Interviewer: A lone phenylalanine marks one loop of the site on our target, a DUF2505 domain-containing protein from Acidimicrobiia.

The target sequence is MCDIGAVKFGFEQRWAAPVDAIMETYLDEGFWNGLDGFSNMAPPQLLSLDRDDAAGTALVRLRYKVNATLPAQAARFIDPDDVAWVQETEWDLTALTAQVRFLPVQAAGLMRASASIDVRADGADTVRELRGEFKVKIPLVGGRVEKAVVGDIGTNLEEEADAVAEHLGID

The starting binder is SERFSDEEILEIFRDLRDTLFERSSSGEAADAIKEAVNELLEELEGGGLTEAFRSKSAEEKYFILELIEYAAR

In silico complex, binder last:
């Protein structure tokens, strides 16, 4: 099966702060554990943050739950804990790049999502670029779901960036 | 994990459609998803797509419902 039709996306965030301040925020368990909800979903649960400075790597694992309001019959037959997404962000701390993947808990045949991140200095600012793709393999509705979710990704990244700025005490 | 019968799935999609159409939607994307859910339901009721959905587990069917509900917000 060809993956024709995946929605590709790119988003950029900028802070008036040095790169090391931004990176320390994203590698701070307190930042993730204190994160308030996004406008479109509940905040993720930090599962683990494994930093290895000697190797120049870090792995951040976040669990997302949608908390859908579904017909009662659906809720009686499904354990909600079996319907969750794990986002893994694997950092190369020397290159300041990351690979992002979603580990399917129950939906490997329905969805594919991945992204890459680049972080760099631009004078006194930091720029973070995220590029990715998203495919939903649901007949008739998948393409529309893809568009809606990609729009929400952009919104959530802006809100996350605001939370980073707040964490650092900057505007 | 549990399994849904074909008739249970159809009733759940009908209930989802009704829920989404009662909801105050805030945009073009949500409206497009509501229309696509009607099209999907017509195919299911007419016997179309039956094989594609019958082969999926209860968890996969539940996840489809969850994604649609989320995206239609």
């Amino acid at each position: 099966m060809c993956d024709i039709g995946a929605v590709k996306f790119g988003f950029e965030q900028r802070w008036a702060a040095p790169v090391d301040a931004i990176m320390e925020t994203y590698l701070d368990e307190g930042f993730w554990n204190g994160l308030d909800g996004f406008s479109n979903m509940a905040p993720p649960q930090l599962l683990s943050l494994d930093r290895d400075d000697a190797a120049g790597t870090a792995l951040v694992r976040l669990r997302y739950k949608v908390n859908a309001t579904l017909p009662a019959q659906a809720a009686r037959f499904i354990d909600p804990d079996d319907v969750a997404w794990v986002q893994e962000t694997e950092w190369d701390l020397t290159a300041l790049t990351a690979q992002v993947r979603f580990l399917p808990v129950q939906a490997a045949g329905l969805m594919r999502a991945s992204a890459s991140i680049d972080v760099r200095a631009d004078g006194a600012d930091t720029v973070r670029e995220l590029r990715g793709e998203f495919k939903v393999k649901i007949p008739l509705v998948g393409g529309r779901v893809e568009k809606a979710v990609v729009g929400d990704i952009g919104t959530n990244l802006e809100e996350e960036a605001d939370a980073v700025a707040e964490h650092l005490g900057i505007d | 994990s549990e399994r849904f019968s074909d008739e249970e799935i159809l009733e759940i999609f009908r209930d989802l459609r009704d829920t989404l159409f009662e909801r105050s939607s805030s945009g073009e994307a949500a409206d497009a998803i509501k229309e696509a859910v009607n099209e999907l339901l017509e195919e299911l009721e007419g016997g179309g797509l039956t094989e594609a959905f019958r082969s999926k587990s209860a968890e996969e069917k539940y996840f489809i419902l969850e994604l649609i509900e989320y995206a239609a917000r």

What stands behind the outcomes?

Designer: Structures and outcomes alike are computed, and none is confirmed by experiment. Each trial mutates the working design, the best binder so far.

Interviewer: First come D to E at position 15, S to G at 24 and A to E at 32. D15 touches target P71, S24 has no steady partner, and A32 makes a backbone hydrogen bond to target R144. What is the expected outcome?

Designer: Probably improved binding, so all three carry forward. E15 keeps P71, which binder I12 now also reaches. G24 stays clear, and E32 only grazes R144. No single mutation can take the credit.

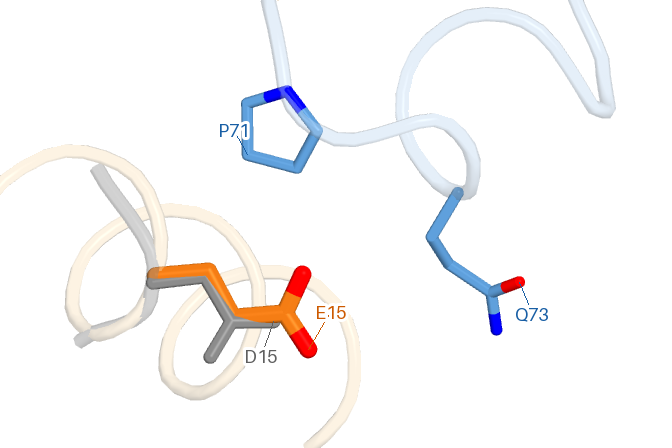
D to E at position 15, with the old side chain gray, the new one orange, and target P71 and Q73 blue. Throughout, dashed lines are the polar contacts of just the one model drawn; the text follows the consensus of the predictions, so the two can differ.

Interviewer: Next, E to K at position 32, Y to N at 62 and E to D at 69. On the target, E32 grazes R144, Y62 nestles among L70, A74, I78, P80 and V83, and E69 lies along A68 to L70. An upgrade?

Designer: No, a large predicted downgrade, with no reliable placement on the target. Small, polar asparagine plausibly cannot fill the tyrosine's hydrophobic hollow, though the other mutations may contribute.

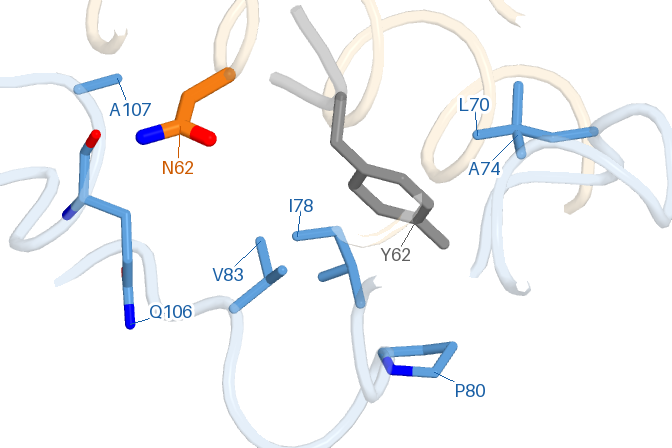
Y to N at position 62, laid onto the earlier pose, near target L70, I78 and V83.

Interviewer: Take E to T at position 15, E to D at 43 and Y to I at 70. On the target, E15 touches P71 and E43 touches L140, while Y70 meets M41, V66 and V149 and hydrogen-bonds to D152. True or false: this costs binding.

Designer: True, predicted binding falls steeply, and the pose becomes uncertain. Losing the broad aromatic ring is one possible cause.

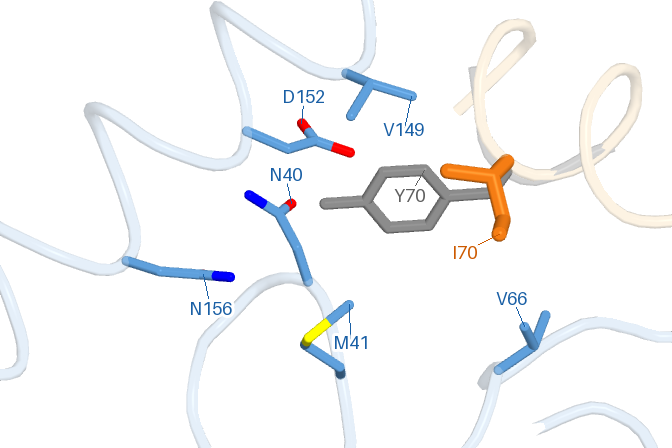
Y to I at position 70, near target M41, V66 and D152.

Interviewer: What do you expect from A to V at position 36, in helix 2 against target V141 and R144?

Designer: Probably greatly diminished binding. No dependable complex emerges, which suggests there is too little room for a branched side chain.

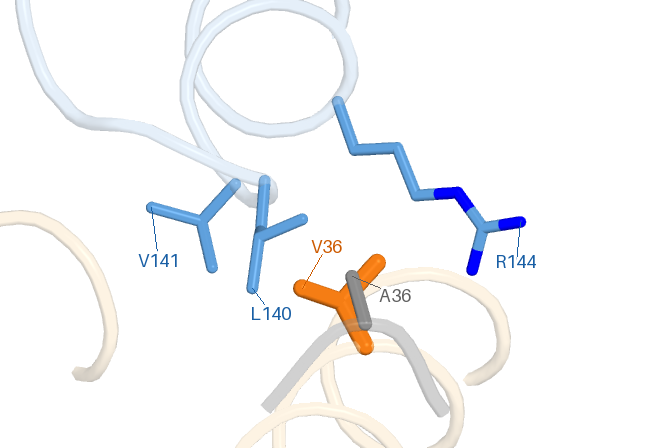
A to V at position 36, near target L140, V141 and R144.

Interviewer: Is K to L at position 61 an upgrade? This helix 4 lysine has no lasting target contact.

Designer: Yes, a large predicted upgrade, and it joins the working design. Leucine has no lasting contact either, but binder L67 gains target V145 and binder I68 gains target I138, while a few other contacts fade. It may steady the helix, though contacts alone don't explain the gain.

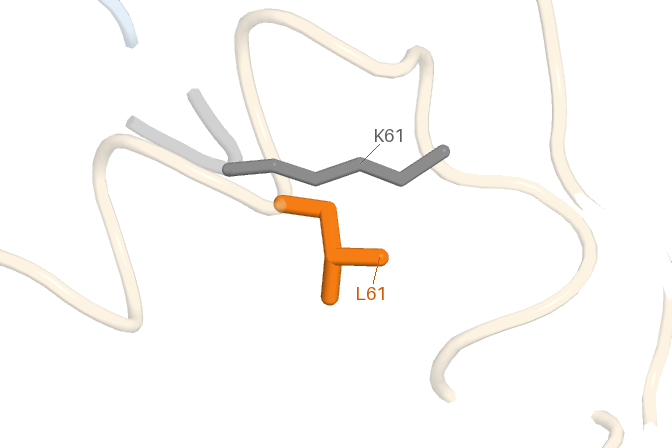
K to L at position 61, with no target residue close enough to draw.

Interviewer: Now E to I at position 2, E to K at 15, I to W at 68 and R to L at 73. On the target, E2 touches F77, E15 hydrogen-bonds to Q73, I68 meets I138 and V141, and R73 bonds to N40's backbone. True or false: binding suffers.

Designer: True, heavily, in a prediction that cannot place the binder with confidence. Tryptophan may crowd the interface, and the lost hydrogen bonds could also matter.

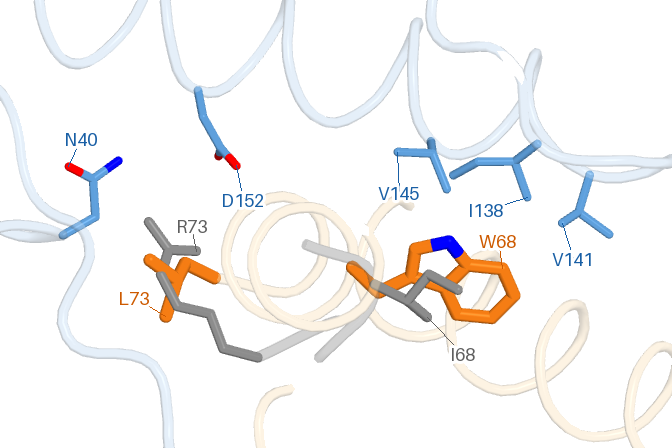
I to W at position 68 and R to L at 73, near target N40, I138 and V141.

Interviewer: Consider E to R at position 15, L to Y at 40, A to E at 58 and Y to F at 70. On the target, E15 meets P71 and Q73, L40 meets L140 and V141, A58 meets F77, and Y70 bonds to D152. The expected outcome?

Designer: Probably much weaker binding, with no trustworthy pose to inspect. Extra bulk at 40 or charge beside F77 might be responsible, but the four effects cannot be separated.

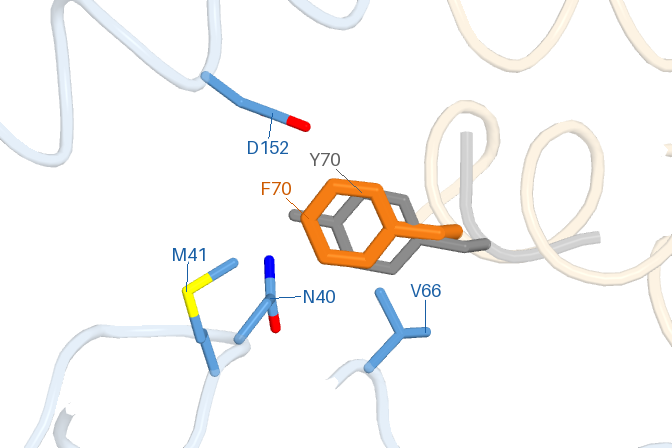
Y to F at position 70, near target M41, V66 and D152.

Interviewer: Is L to N at position 49 an upgrade? That loop leucine rests on target P139 and L140.

Designer: No, more of a predicted sidegrade, so leucine stays. Asparagine keeps P139 and lets go of L140, suggesting that this particular contact adds little.

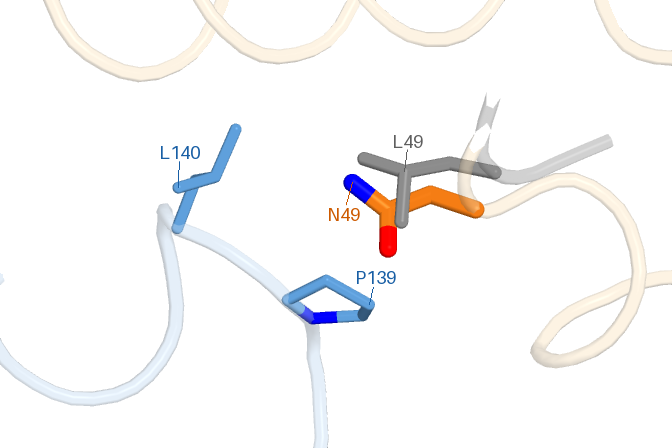
L to N at position 49, near target P139 and L140.

Interviewer: Then T to V at position 19, E to V at 66, I to L at 68 and Y to F at 70. T19 has no steady partner. On the target, E66 touches A68, L70 and V83, I68 touches I138 and V141, and Y70 bonds to D152. True or false: binding is lost.

Designer: False, it gains predicted binding, and all four are kept. V19 reaches target T69, binder V66 meets target V66 and A68, and L68 skims target V141 and V145. F70 sits against target N40, V66 and D152, so the hydroxyl's bond seems dispensable here. Valine at 66 may suit its nonpolar neighbors better than glutamate, but that effect isn't isolated.

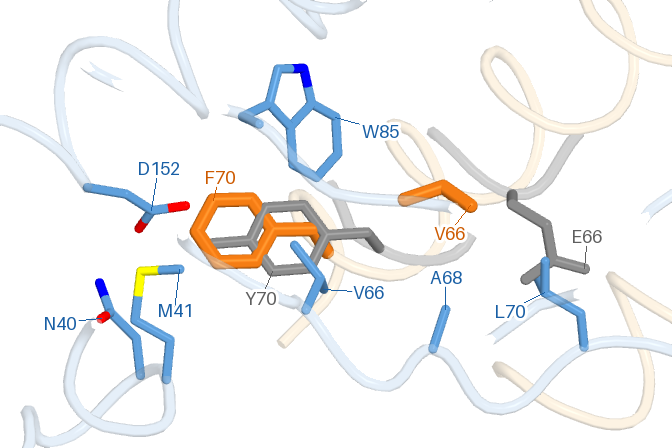
Y to F at position 70 and E to V at 66, near target N40, V66, A68 and D152.

Interviewer: What is expected of I to Q at position 12, E to W at 15 and I to W at 64? On the target, I12 touches Q73 and A74, E15 meets P71 and Q73, and I64 touches L110 and I138.

Designer: Probably unchanged binding, so none is adopted. Q12 takes over the hydrogen bond to Q73, W15 covers target T69 to P71, and W64 adds target P139 and a bond to target K137's backbone. Losses elsewhere, including binder E8's salt bridge to target R76, may offset those gains.

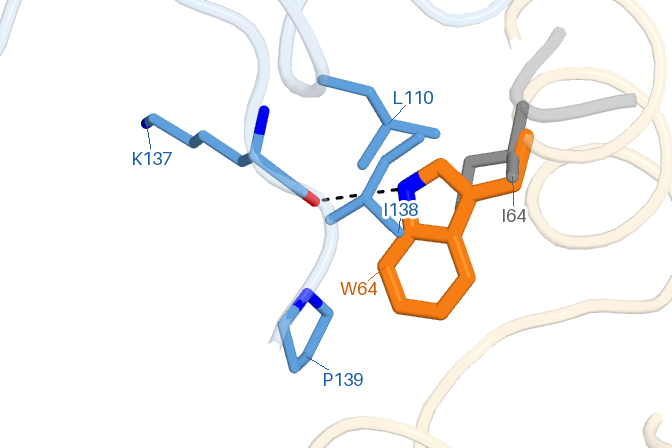
I to W at position 64, near target L110, K137, I138 and P139.

Interviewer: Is I to L at position 12, in helix 1 against target Q73 and A74, an upgrade?

Designer: No, the prediction is a sidegrade, and isoleucine remains. Leucine keeps both partners, presumably because it is similarly sized and nonpolar.

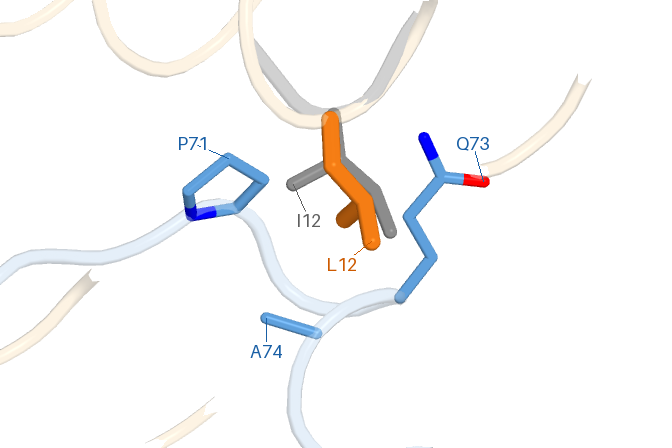
I to L at position 12, near target P71, Q73 and A74.

Interviewer: E15 leans on target P71 and hydrogen-bonds to target Q73. True or false: E to I at position 15 costs binding.

Designer: True, predicted binding drops. Isoleucine touches both, but its side chain cannot hydrogen-bond. That likely matters, since the tolerated W15 came with Q12 supplying a replacement bond.

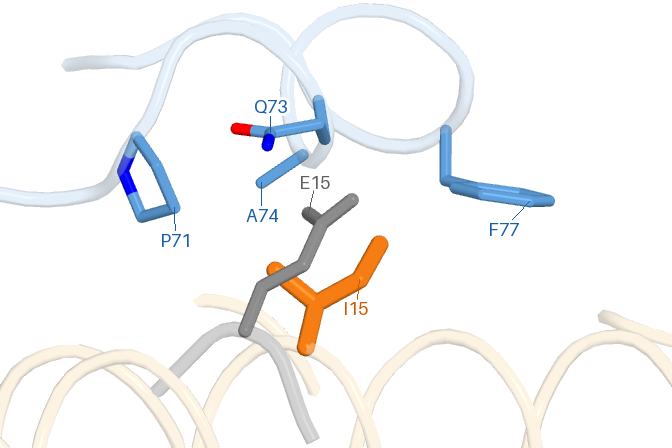
E to I at position 15, near target P71, Q73 and F77.

Interviewer: Next are E to D at position 8, I to Y at 64 and R to N at 73. On the target, E8 pairs with R76, I64 touches L110 and I138, and R73 bonds to the backbones of N40 and N67. What do you expect?

Designer: Probably diminished binding. Y64 adds a bond to target K137's backbone, but D8 switches to target Q73, displacing E15's bond, and N73 only brushes target N40 and D152. The two shortened side chains may lack the reach for their old bonds.

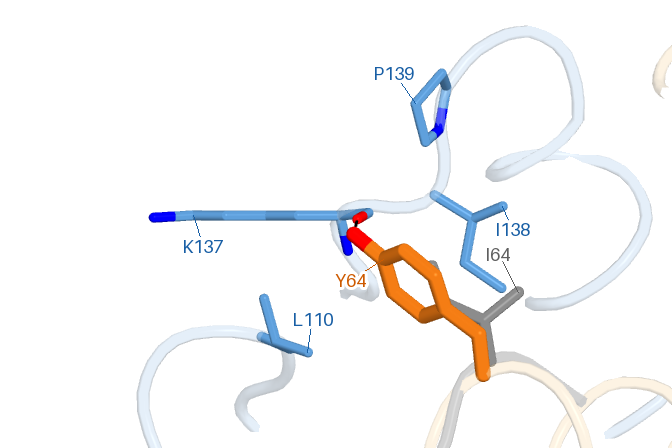
I to Y at position 64, near target L110, K137, I138 and P139.

Interviewer: How about F to K at position 53, Y to T at 62 and L to I at 67? On the target, F53 covers P139, Y62 fills the hollow around I78, and L67 meets V136 and I138. An upgrade?

Designer: No, a severe predicted downgrade, leaving the binder's placement unresolved. Removing two aromatic rings from hydrophobic surfaces is a plausible cause.

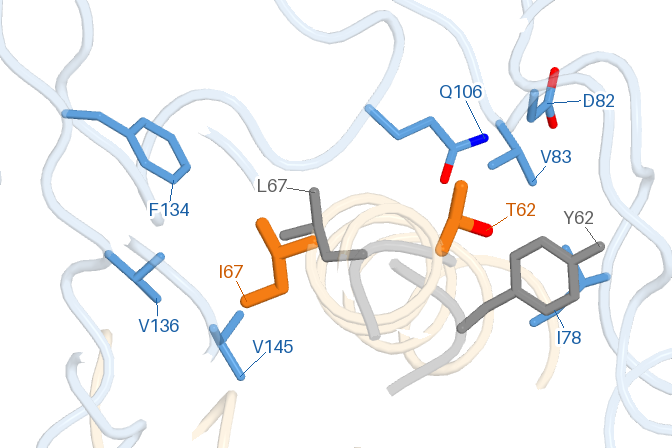
Y to T at position 62 and L to I at 67, near target I78, V83 and V136.

Interviewer: Take E to D at position 15, L to A at 65, V to E at 66 and E to I at 69. E15 bonds to target Q73, L65 touches target L70, binder V66 meets target V66 and A68, and E69 meets target A68 and L70. True or false: binding declines.

Designer: True, according to the prediction. D15 hardly reaches Q73, A65 loses contact, E66 returns to target A68, L70 and V83, and I69 just skims target T69. Thinner contact along this stretch may explain it.

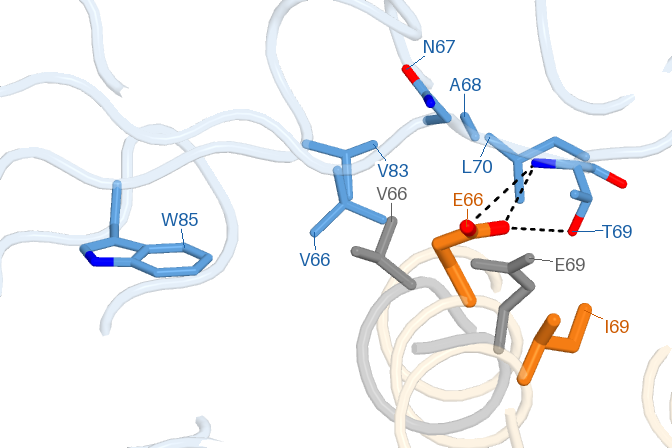
V to E at position 66 and E to I at 69, near target V66, A68, T69 and L70.

Interviewer: Which design is best overall?

Designer: The one carrying E15, V19, G24, E32, L61, V66, L68 and F70, predicted to bind far better than the start.

Its sequence is SERFSDEEILEIFRELRDVLFERGSSGEAADEIKEAVNELLEELEGGGLTEAFRSKSAEELYFILVLLEFAAR

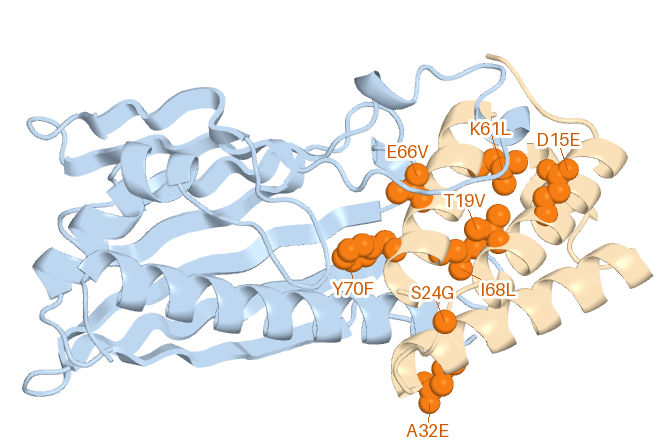
The final complex, target pale blue and binder pale orange, with side chains that differ from the start as orange spheres.

Interviewer: So what does this target want from a binder?

Designer: The predictions favor a largely hydrophobic face on helix 4: Y62 in the hollow around target I78, a ring at 70 beside target V66, and nonpolar residues from 64 to 68. That evidence comes from grouped mutations. Single mutations support leucine over lysine at 61, small alanine at 36, and glutamate over isoleucine at 15, facing target Q73.

Around that core, the favored design keeps F4 on target F77, F53 on target P139, and long polar side chains at 8 and 73, reaching target R76 and the target backbone respectively. Positions 12 and 49 tolerate some change. The predictions disfavor branching at 36 and, less certainly, small polar residues at 62, isoleucine at 70 and tryptophan at 68.